The target is an N-acetyltransferase from Bradymonadales, and the sequence used may be a single domain of it. The binding site spans strand residues, a glycine-rich loop and neighbouring helices. The binder is a helical minibinder of 84 residues that faces this site with its first and third helices.

Target sequence: MNLRFSGEQSPATLTDTDTDVVVSRIDFRTDGDTFFLDYLWTNPEFRGQGHAREMVDHFSAFVQTRGGRITPICGVARAMMQGDARYTDVLHVGLRPR

Starting binder sequence: DSEEELSDEDIALMMQIRQLVDFAASVEDNKIARRLAEAIIKFVQKEKKEHADNPKMMAFLQRIENQLFDFEDFLDEEEKKKNQ

This is the structural model for those sequences.
């Protein structure tokens, strides 16, 4: 499975280039350098394979290349990101893990 | 009603479900969080049957169900971290 991330416009997508099937999606909004992560979706046919985590990693890297920060509005995405130190630099300061 | 708008009852249900999901995501104990997520999934699946002919409500319920599946995958990852 070869995955391609696209995030220039919402929704950001992670797509299997062999089949053109979208395996994960992030709906987001921007305000200045803040990217609001509104919704994280994993294709049900591909659940349990770590695609949600892969998607958040790709989205985080993309936001960092734009000099931005993420505010996870989606509670599930917030739990995922606050619980992992890999996102500390891309999260707003008030959302850092304890 | 047909295809135009959600009723006041539909809007109230959507808000209650959002509150339940947000609460489950805020729970620190993974065992409790998983039990809550599974209960919400069962409730959402029941509501999908009740609202099968309401496209807006179905879209909402499908979004919630997907969020809860991702949440369960997250909880599985958390268990793996604790076993390192």
């Amino acid at each position: 499975m070869n995955l391609r991330f696209s995030g220039e416009q919402s929704p950001a997508t992670l797509t299997d280039t062999d089949t053109d099937v979208v395996v994960s999606r992030i709906d987001f909004r921007t305000d200045g350098d803040t990217f609001f992560l509104d919704y994280l979706w994993t294709n049900p046919e591909f659940r349990g394979q770590g695609h949600a985590r892969e998607m958040v990693d790709h989205f985080s890297a993309f936001v960092q290349t734009r000099g931005g920060r993420i505010t996870p509005i989606c509670g599930v995405a917030r739990a995922m990101m606050q619980g992992d130190a890999r996102y500390t630099d891309v999260l707003h300061v008030g959302l850092r893990p304890r | 009603d047909s295809e135009e708008e959600l009723s006041d009852e539909d809007i109230a249900l959507m808000m209650q479900i959002r509150q339940l999901v947000d609460f489950a995501a805020s729970v620190e104990d993974n065992k409790i969080a998983r039990r809550l997520a599974e209960a919400i999934i069962k409730f959402v699946q029941k509501e999908k049957k009740e609202h099968a002919d309401n496209p807006k409500m179905m879209a909402f319920l499908q979004r919630i169900e997907n969020q809860l599946f991702d949440f369960e995958d997250f909880l599985d990852e958390e268990e793996k971290k604790k076993n390192q």

All structures here are computed, and every change in binding is a prediction rather than a measurement.

The first variant, D73->Q in the binder's third helix, ranks far lower than the starting design. D73 hydrogen-bonds to the backbone of target G48 in the glycine-rich loop, whereas with glutamine the binder has no reliable placement. The edit removes a negative charge and lengthens the side chain, and either could matter.

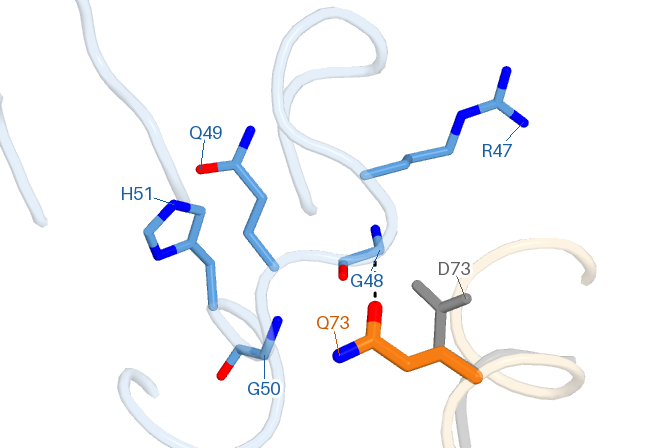
Binder edit D73->Q beside target R47 to H51, with the old side chain gray, the new one orange and target residues blue. Each close-up shows one of several predicted models, with close polar atoms joined by dashes; only those that persist from model to model count as bonds in the text.

With N66->W and E72->Y, both in the third helix, the ranking stays about level, and the starting design remains the running best. W66 keeps the asparagine's packing on target W41 and extends to P44, while position 72 only grazes target R47 either way. Binder D70 gains packing on target T42, but binder E77 loses its salt bridge to target R53, so gains and losses may cancel.

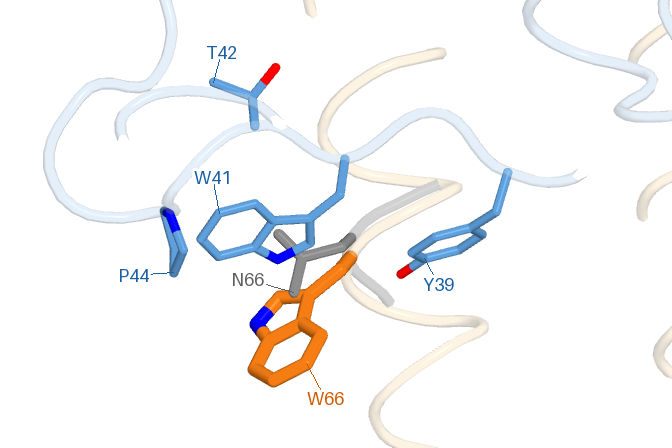
Binder edit N66->W with target Y39, W41, T42 and P44.

E28->P leaves the modelled interface essentially unchanged and is not kept. This binder loop position makes no lasting contact with the target as either residue, and the loop appears to tolerate proline's restricted backbone.

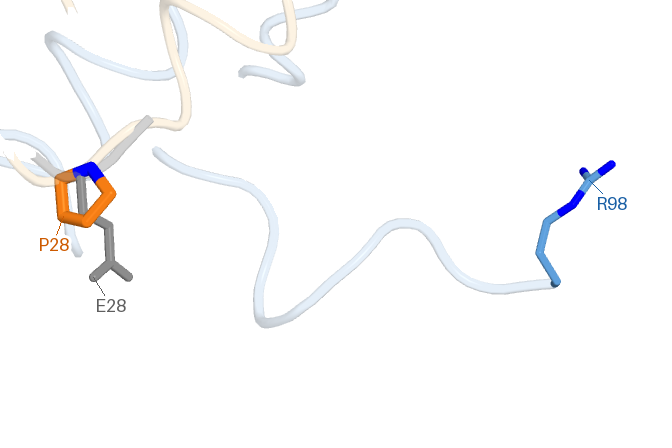
Binder edit E28->P with target R98.

Making Q67->S and D73->E together in the third helix improves the modelled interface, and this variant becomes the running best. Q67 packs against target Y39, whereas the smaller serine only brushes Y39, L40 and V76. E73 keeps the negative charge and, one carbon longer, lies against target G48 and hydrogen-bonds to the backbone of G50. The extra reach may suit the loop, but neither edit is tested alone, so the credit is shared.

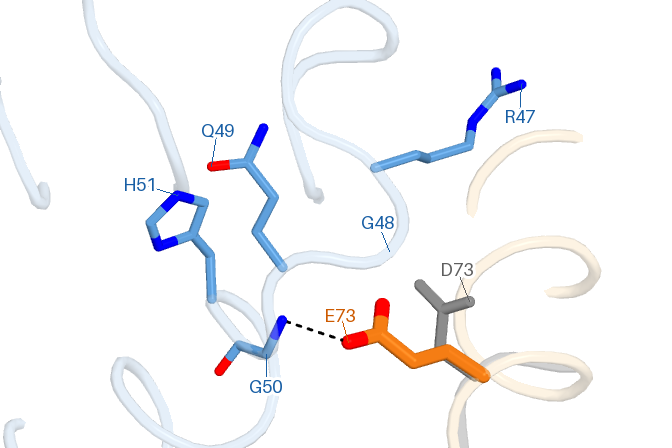
Binder edit D73->E with target R47, G48, Q49, G50 and H51.

Next comes E73->N, which ranks far below the running best. Asparagine only skims target R47 and G48, giving up the glutamate's packing and its hydrogen bond to G50. It is nearly the size of the original aspartate, which points to the missing charge more than to the shorter reach.

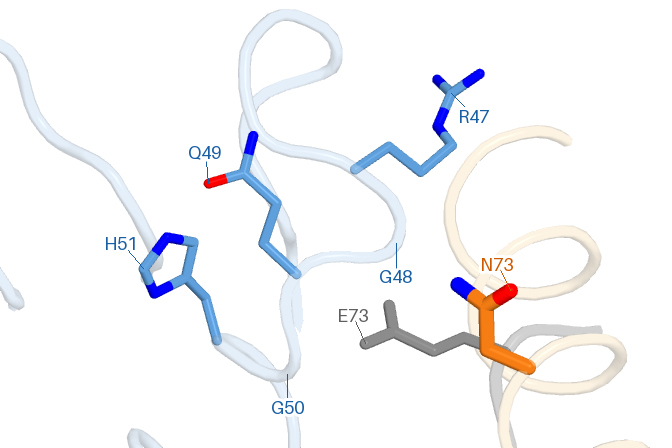
Binder edit E73->N with target R47 to H51.

Under E73->S the modelled interface deteriorates sharply. The glutamate's hold on target G48 and G50 gives way to a complex with no dependable arrangement. Serine can form hydrogen bonds, but a short, neutral hydroxyl is apparently a poor substitute for a carboxylate.

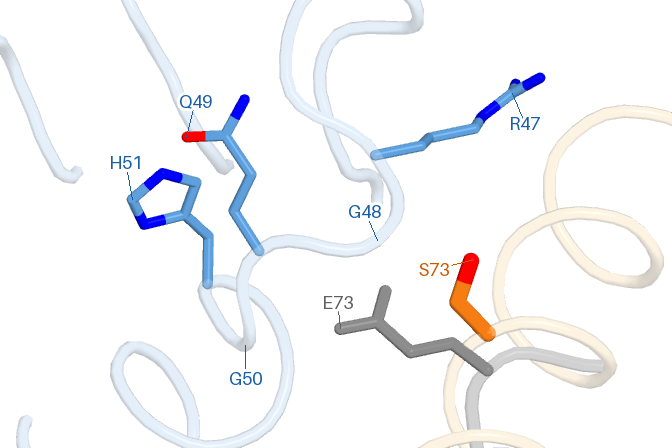
Binder edit E73->S with target R47 to H51.

E73->M also ranks much lower, and the binder's position becomes uncertain. Methionine has roughly the reach of glutamate but no charge and little capacity for hydrogen bonding. Glycine-rich loops often present backbone NH groups that suit an anion, which would explain why both acids are accommodated here and the neutral replacements fare badly.

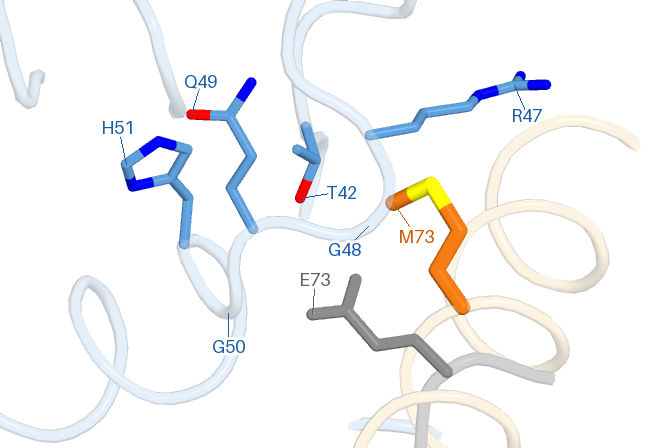
Binder edit E73->M with target T42 and R47 to H51.

The pair Q62->L and F74->S, in the third helix, ranks lower. Position 62 is barely in contact with target Y39 before or after. F74 covers target A79 and M80, while serine retains only M80, and binder D70 picks up packing on target A52. Losing the ring from a hydrophobic patch is the likelier cause, though the edits are not separated.

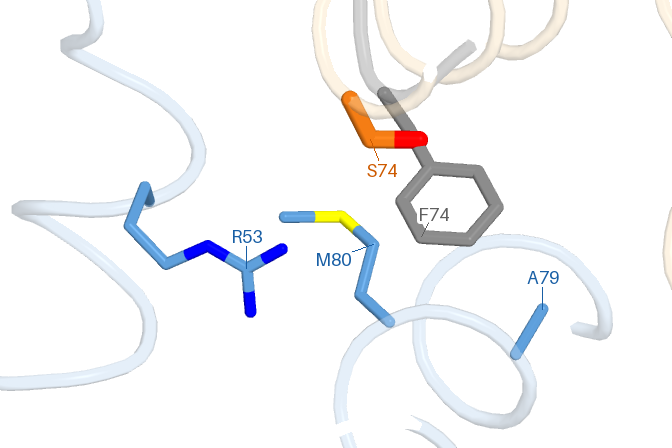
Binder edit F74->S with target R53, A79 and M80.

In the first helix, D22->A makes the modelled interface deteriorate. The aspartate sits at the edge of contact with target G75, and the alanine just brushes R78. Binder E73 also loses its hydrogen bond to target G50, so D22 may help set how the whole binder sits, despite its light contact.

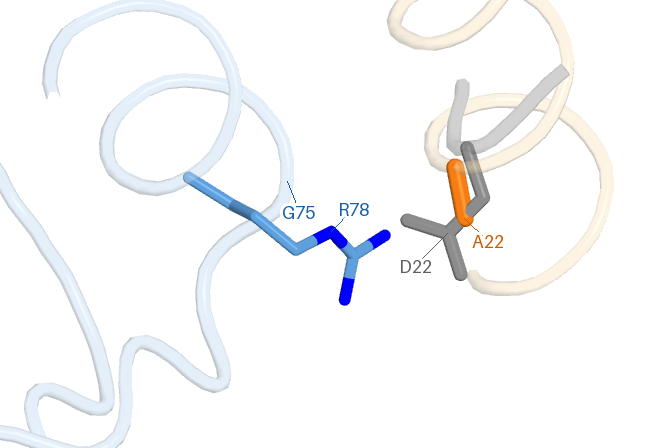
Binder edit D22->A with target G75 and R78.

M14->V, also in the first helix, ranks higher and is carried into the running best alongside S67 and E73. Neither methionine nor valine touches the target consistently, so the contacts do not explain the gain. An effect within the binder's own fold is possible.

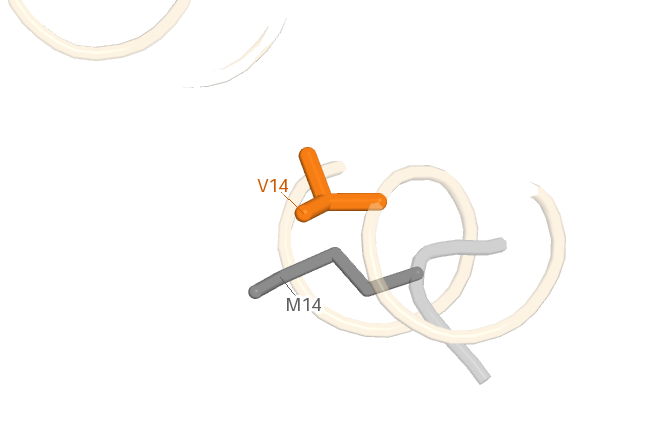
Binder edit M14->V, with no target residue close enough to be drawn.

Combining D70->V with E73->Y in the third helix sends the ranking far down. D70 hydrogen-bonds to target T42, including its backbone, and E73 holds the loop at G48 and G50. Without them, no trustworthy binding arrangement emerges. Valine has no polar group and tyrosine is bulky and neutral, but the earlier results at 73 mean that this loss says little about valine itself.

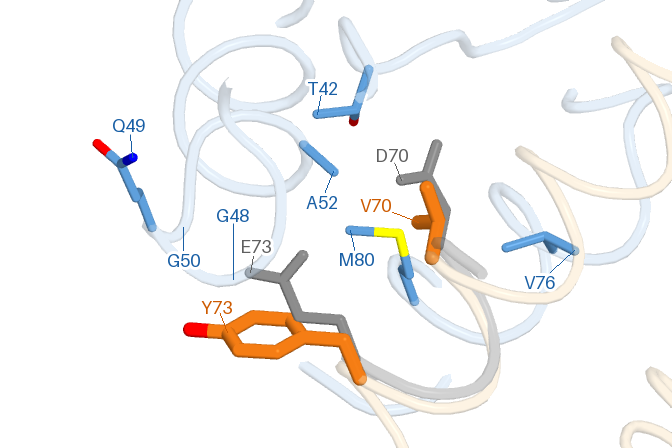
Binder edits D70->V and E73->Y, laid onto the earlier design's pose, with target T42, G48 to G50, A52, V76 and M80.

With A25->K in the first helix, the modelled interface deteriorates severely. Alanine rests against target G75, and the lysine variant finds no settled position on the target. A methyl group against a glycine implies a very close approach, probably too close for a long, charged side chain.

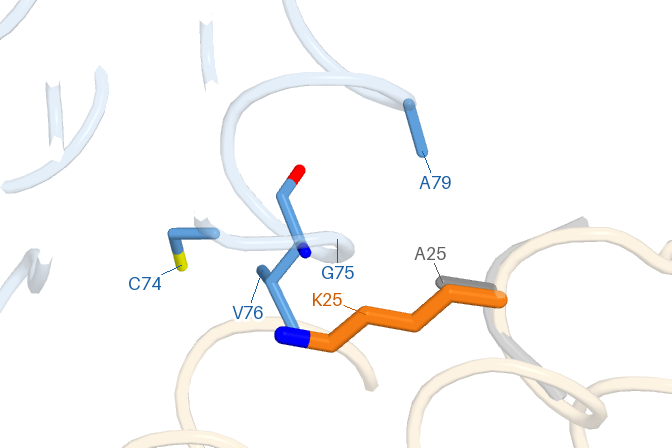
Binder edit A25->K, laid onto the earlier design's pose, with target C74, G75, V76 and A79.

The variant carrying E73->R and F74->I ranks far lower. These third-helix neighbours normally engage the target's glycine-rich loop and its A79 and M80 patch, and with both changed the docking is unreliable. Arginine reverses the charge that the loop appears to prefer, which could be enough by itself, so the effect of isoleucine remains unknown.

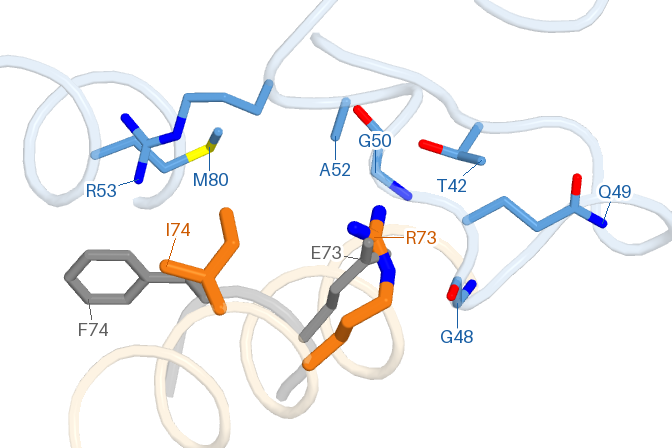
Binder edits E73->R and F74->I, laid onto the earlier design's pose, with target T42, G48 to G50, A52, R53 and M80.

D70->N improves the modelled interface greatly and joins the running best. Asparagine keeps a hydrogen bond to target T42, but its backbone partner is L40, where the aspartate's was T42. Binder N66 now bonds to the T42 backbone, and binder A25 gains packing on target V76. An amide can donate as well as accept hydrogen bonds, which plausibly suits the exposed backbone of a strand and avoids the cost of burying a charge. The kind of acid-to-amide change that fares badly at 73 is thus favored only one helical turn away.

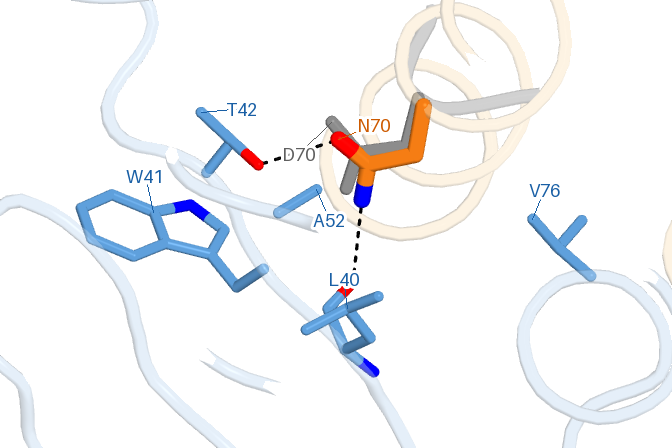
Binder edit D70->N with target L40, W41, T42, A52 and V76.

For F69->Y, in the third helix, the ranking hardly moves, and the edit is left behind. In the running best the phenylalanine only grazes target R47, whereas tyrosine packs against it. Binder A25 meanwhile loses its packing on target G75 and V76, which may offset the closer contact.

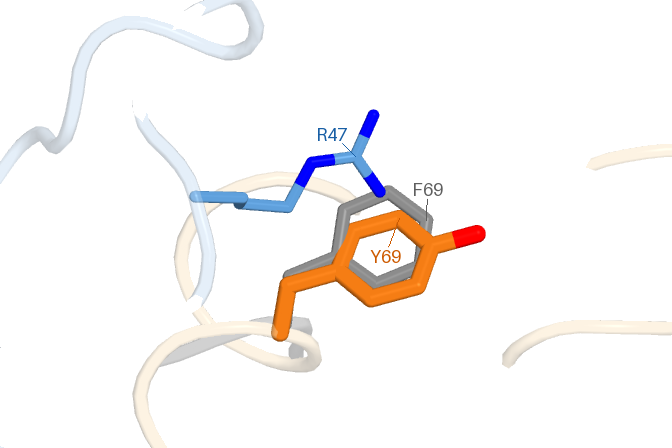
Binder edit F69->Y with target R47.

When F69->Y is paired with F74->E, the variant ranks far lower. The light contact with target R47 and the packing on A79 and M80 are replaced by an ill-defined complex. Since Y69 alone makes little difference, E74 is the probable cause. It brings a charge to a hydrophobic patch, consistent with the milder loss in the variant containing S74.

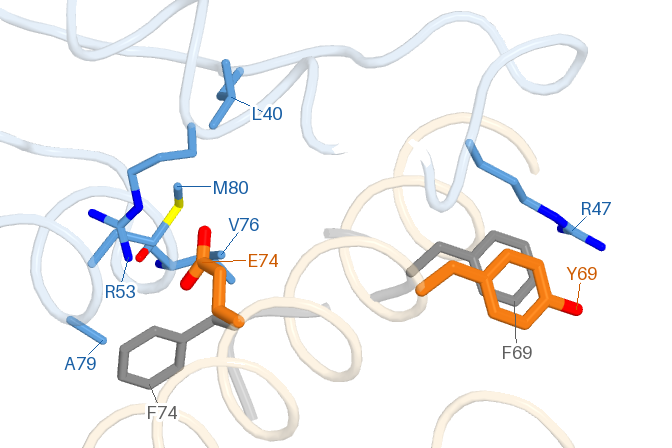
Binder edits F69->Y and F74->E, laid onto the earlier design's pose, with target L40, R47, R53, V76, A79 and M80.

A25->G together with E73->A causes a large deterioration of the modelled interface. A25 packs on target G75 and V76, and E73 packs on G48 and bonds to its backbone. With both trimmed, the binder cannot be placed with confidence. Glycine removes the methyl group and may loosen the first helix, but losing the acid at 73 could account for the result alone.

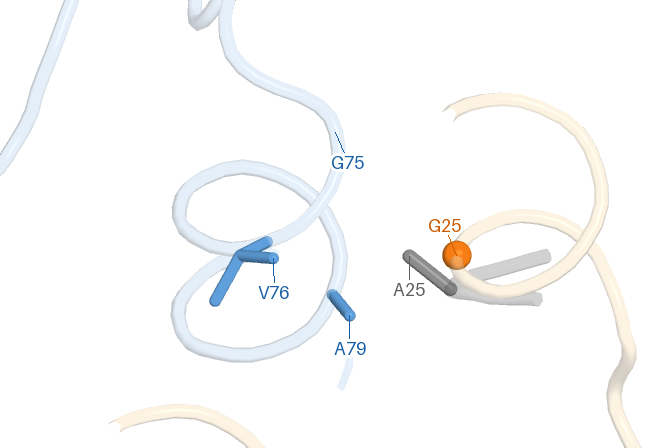
Binder edit A25->G, laid onto the earlier design's pose, with target G75, V76 and A79.

The best design overall carries M14->V, Q67->S, D70->N and D73->E. It ranks far higher than the start, and its interface is predicted with confidence.

Final binder sequence: DSEEELSDEDIALVMQIRQLVDFAASVEDNKIARRLAEAIIKFVQKEKKEHADNPKMMAFLQRIENSLFNFEEFLDEEEKKKNQ

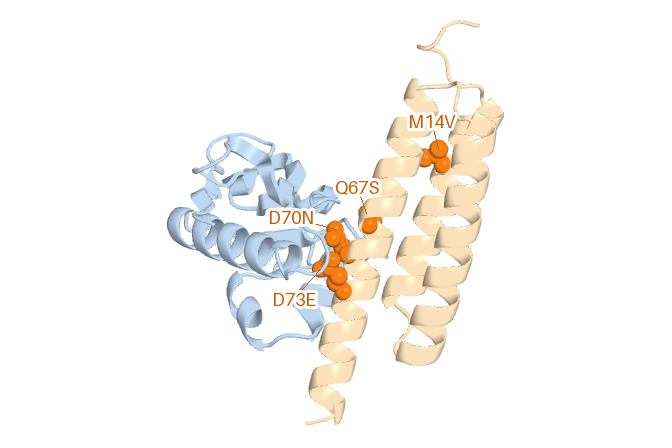
The whole final complex, with the target pale blue, the binder pale orange and the side chains that differ from the start as orange spheres.

Against this target, the predictions favor an interface carried mainly by the binder's third helix. Position 73 needs an acid facing the backbone of the target's G48 loop, with glutamate in the best design. Position 70 does better with a neutral amide than with aspartate, bonding to target L40 and T42, while binder N66 packs on W41 and bonds to the T42 backbone. Position 74 appears to want a large hydrophobic side chain over target A79 and M80, next to binder F71 on V76. In the first helix, the predictions favor a small alanine at 25 against target G75 and V76, and aspartate at 22, which in the final model hydrogen-bonds to the G75 backbone.

Salt bridges from binder R63, E77 and K81 to target D27, R53 and D84, respectively, complete the modelled interface, although none of these positions is varied and R63 also lies near the like charge of target R25. V14 is worth keeping without a clear reason, and S67 is supported only in company with E73. The larger aromatics tried at 66, 69 and 72 bring no net predicted gain. The changes to avoid are neutral or positive residues at 73, a long, charged side chain at 25, loss of the aspartate at 22 and, probably, polar or charged residues at 74.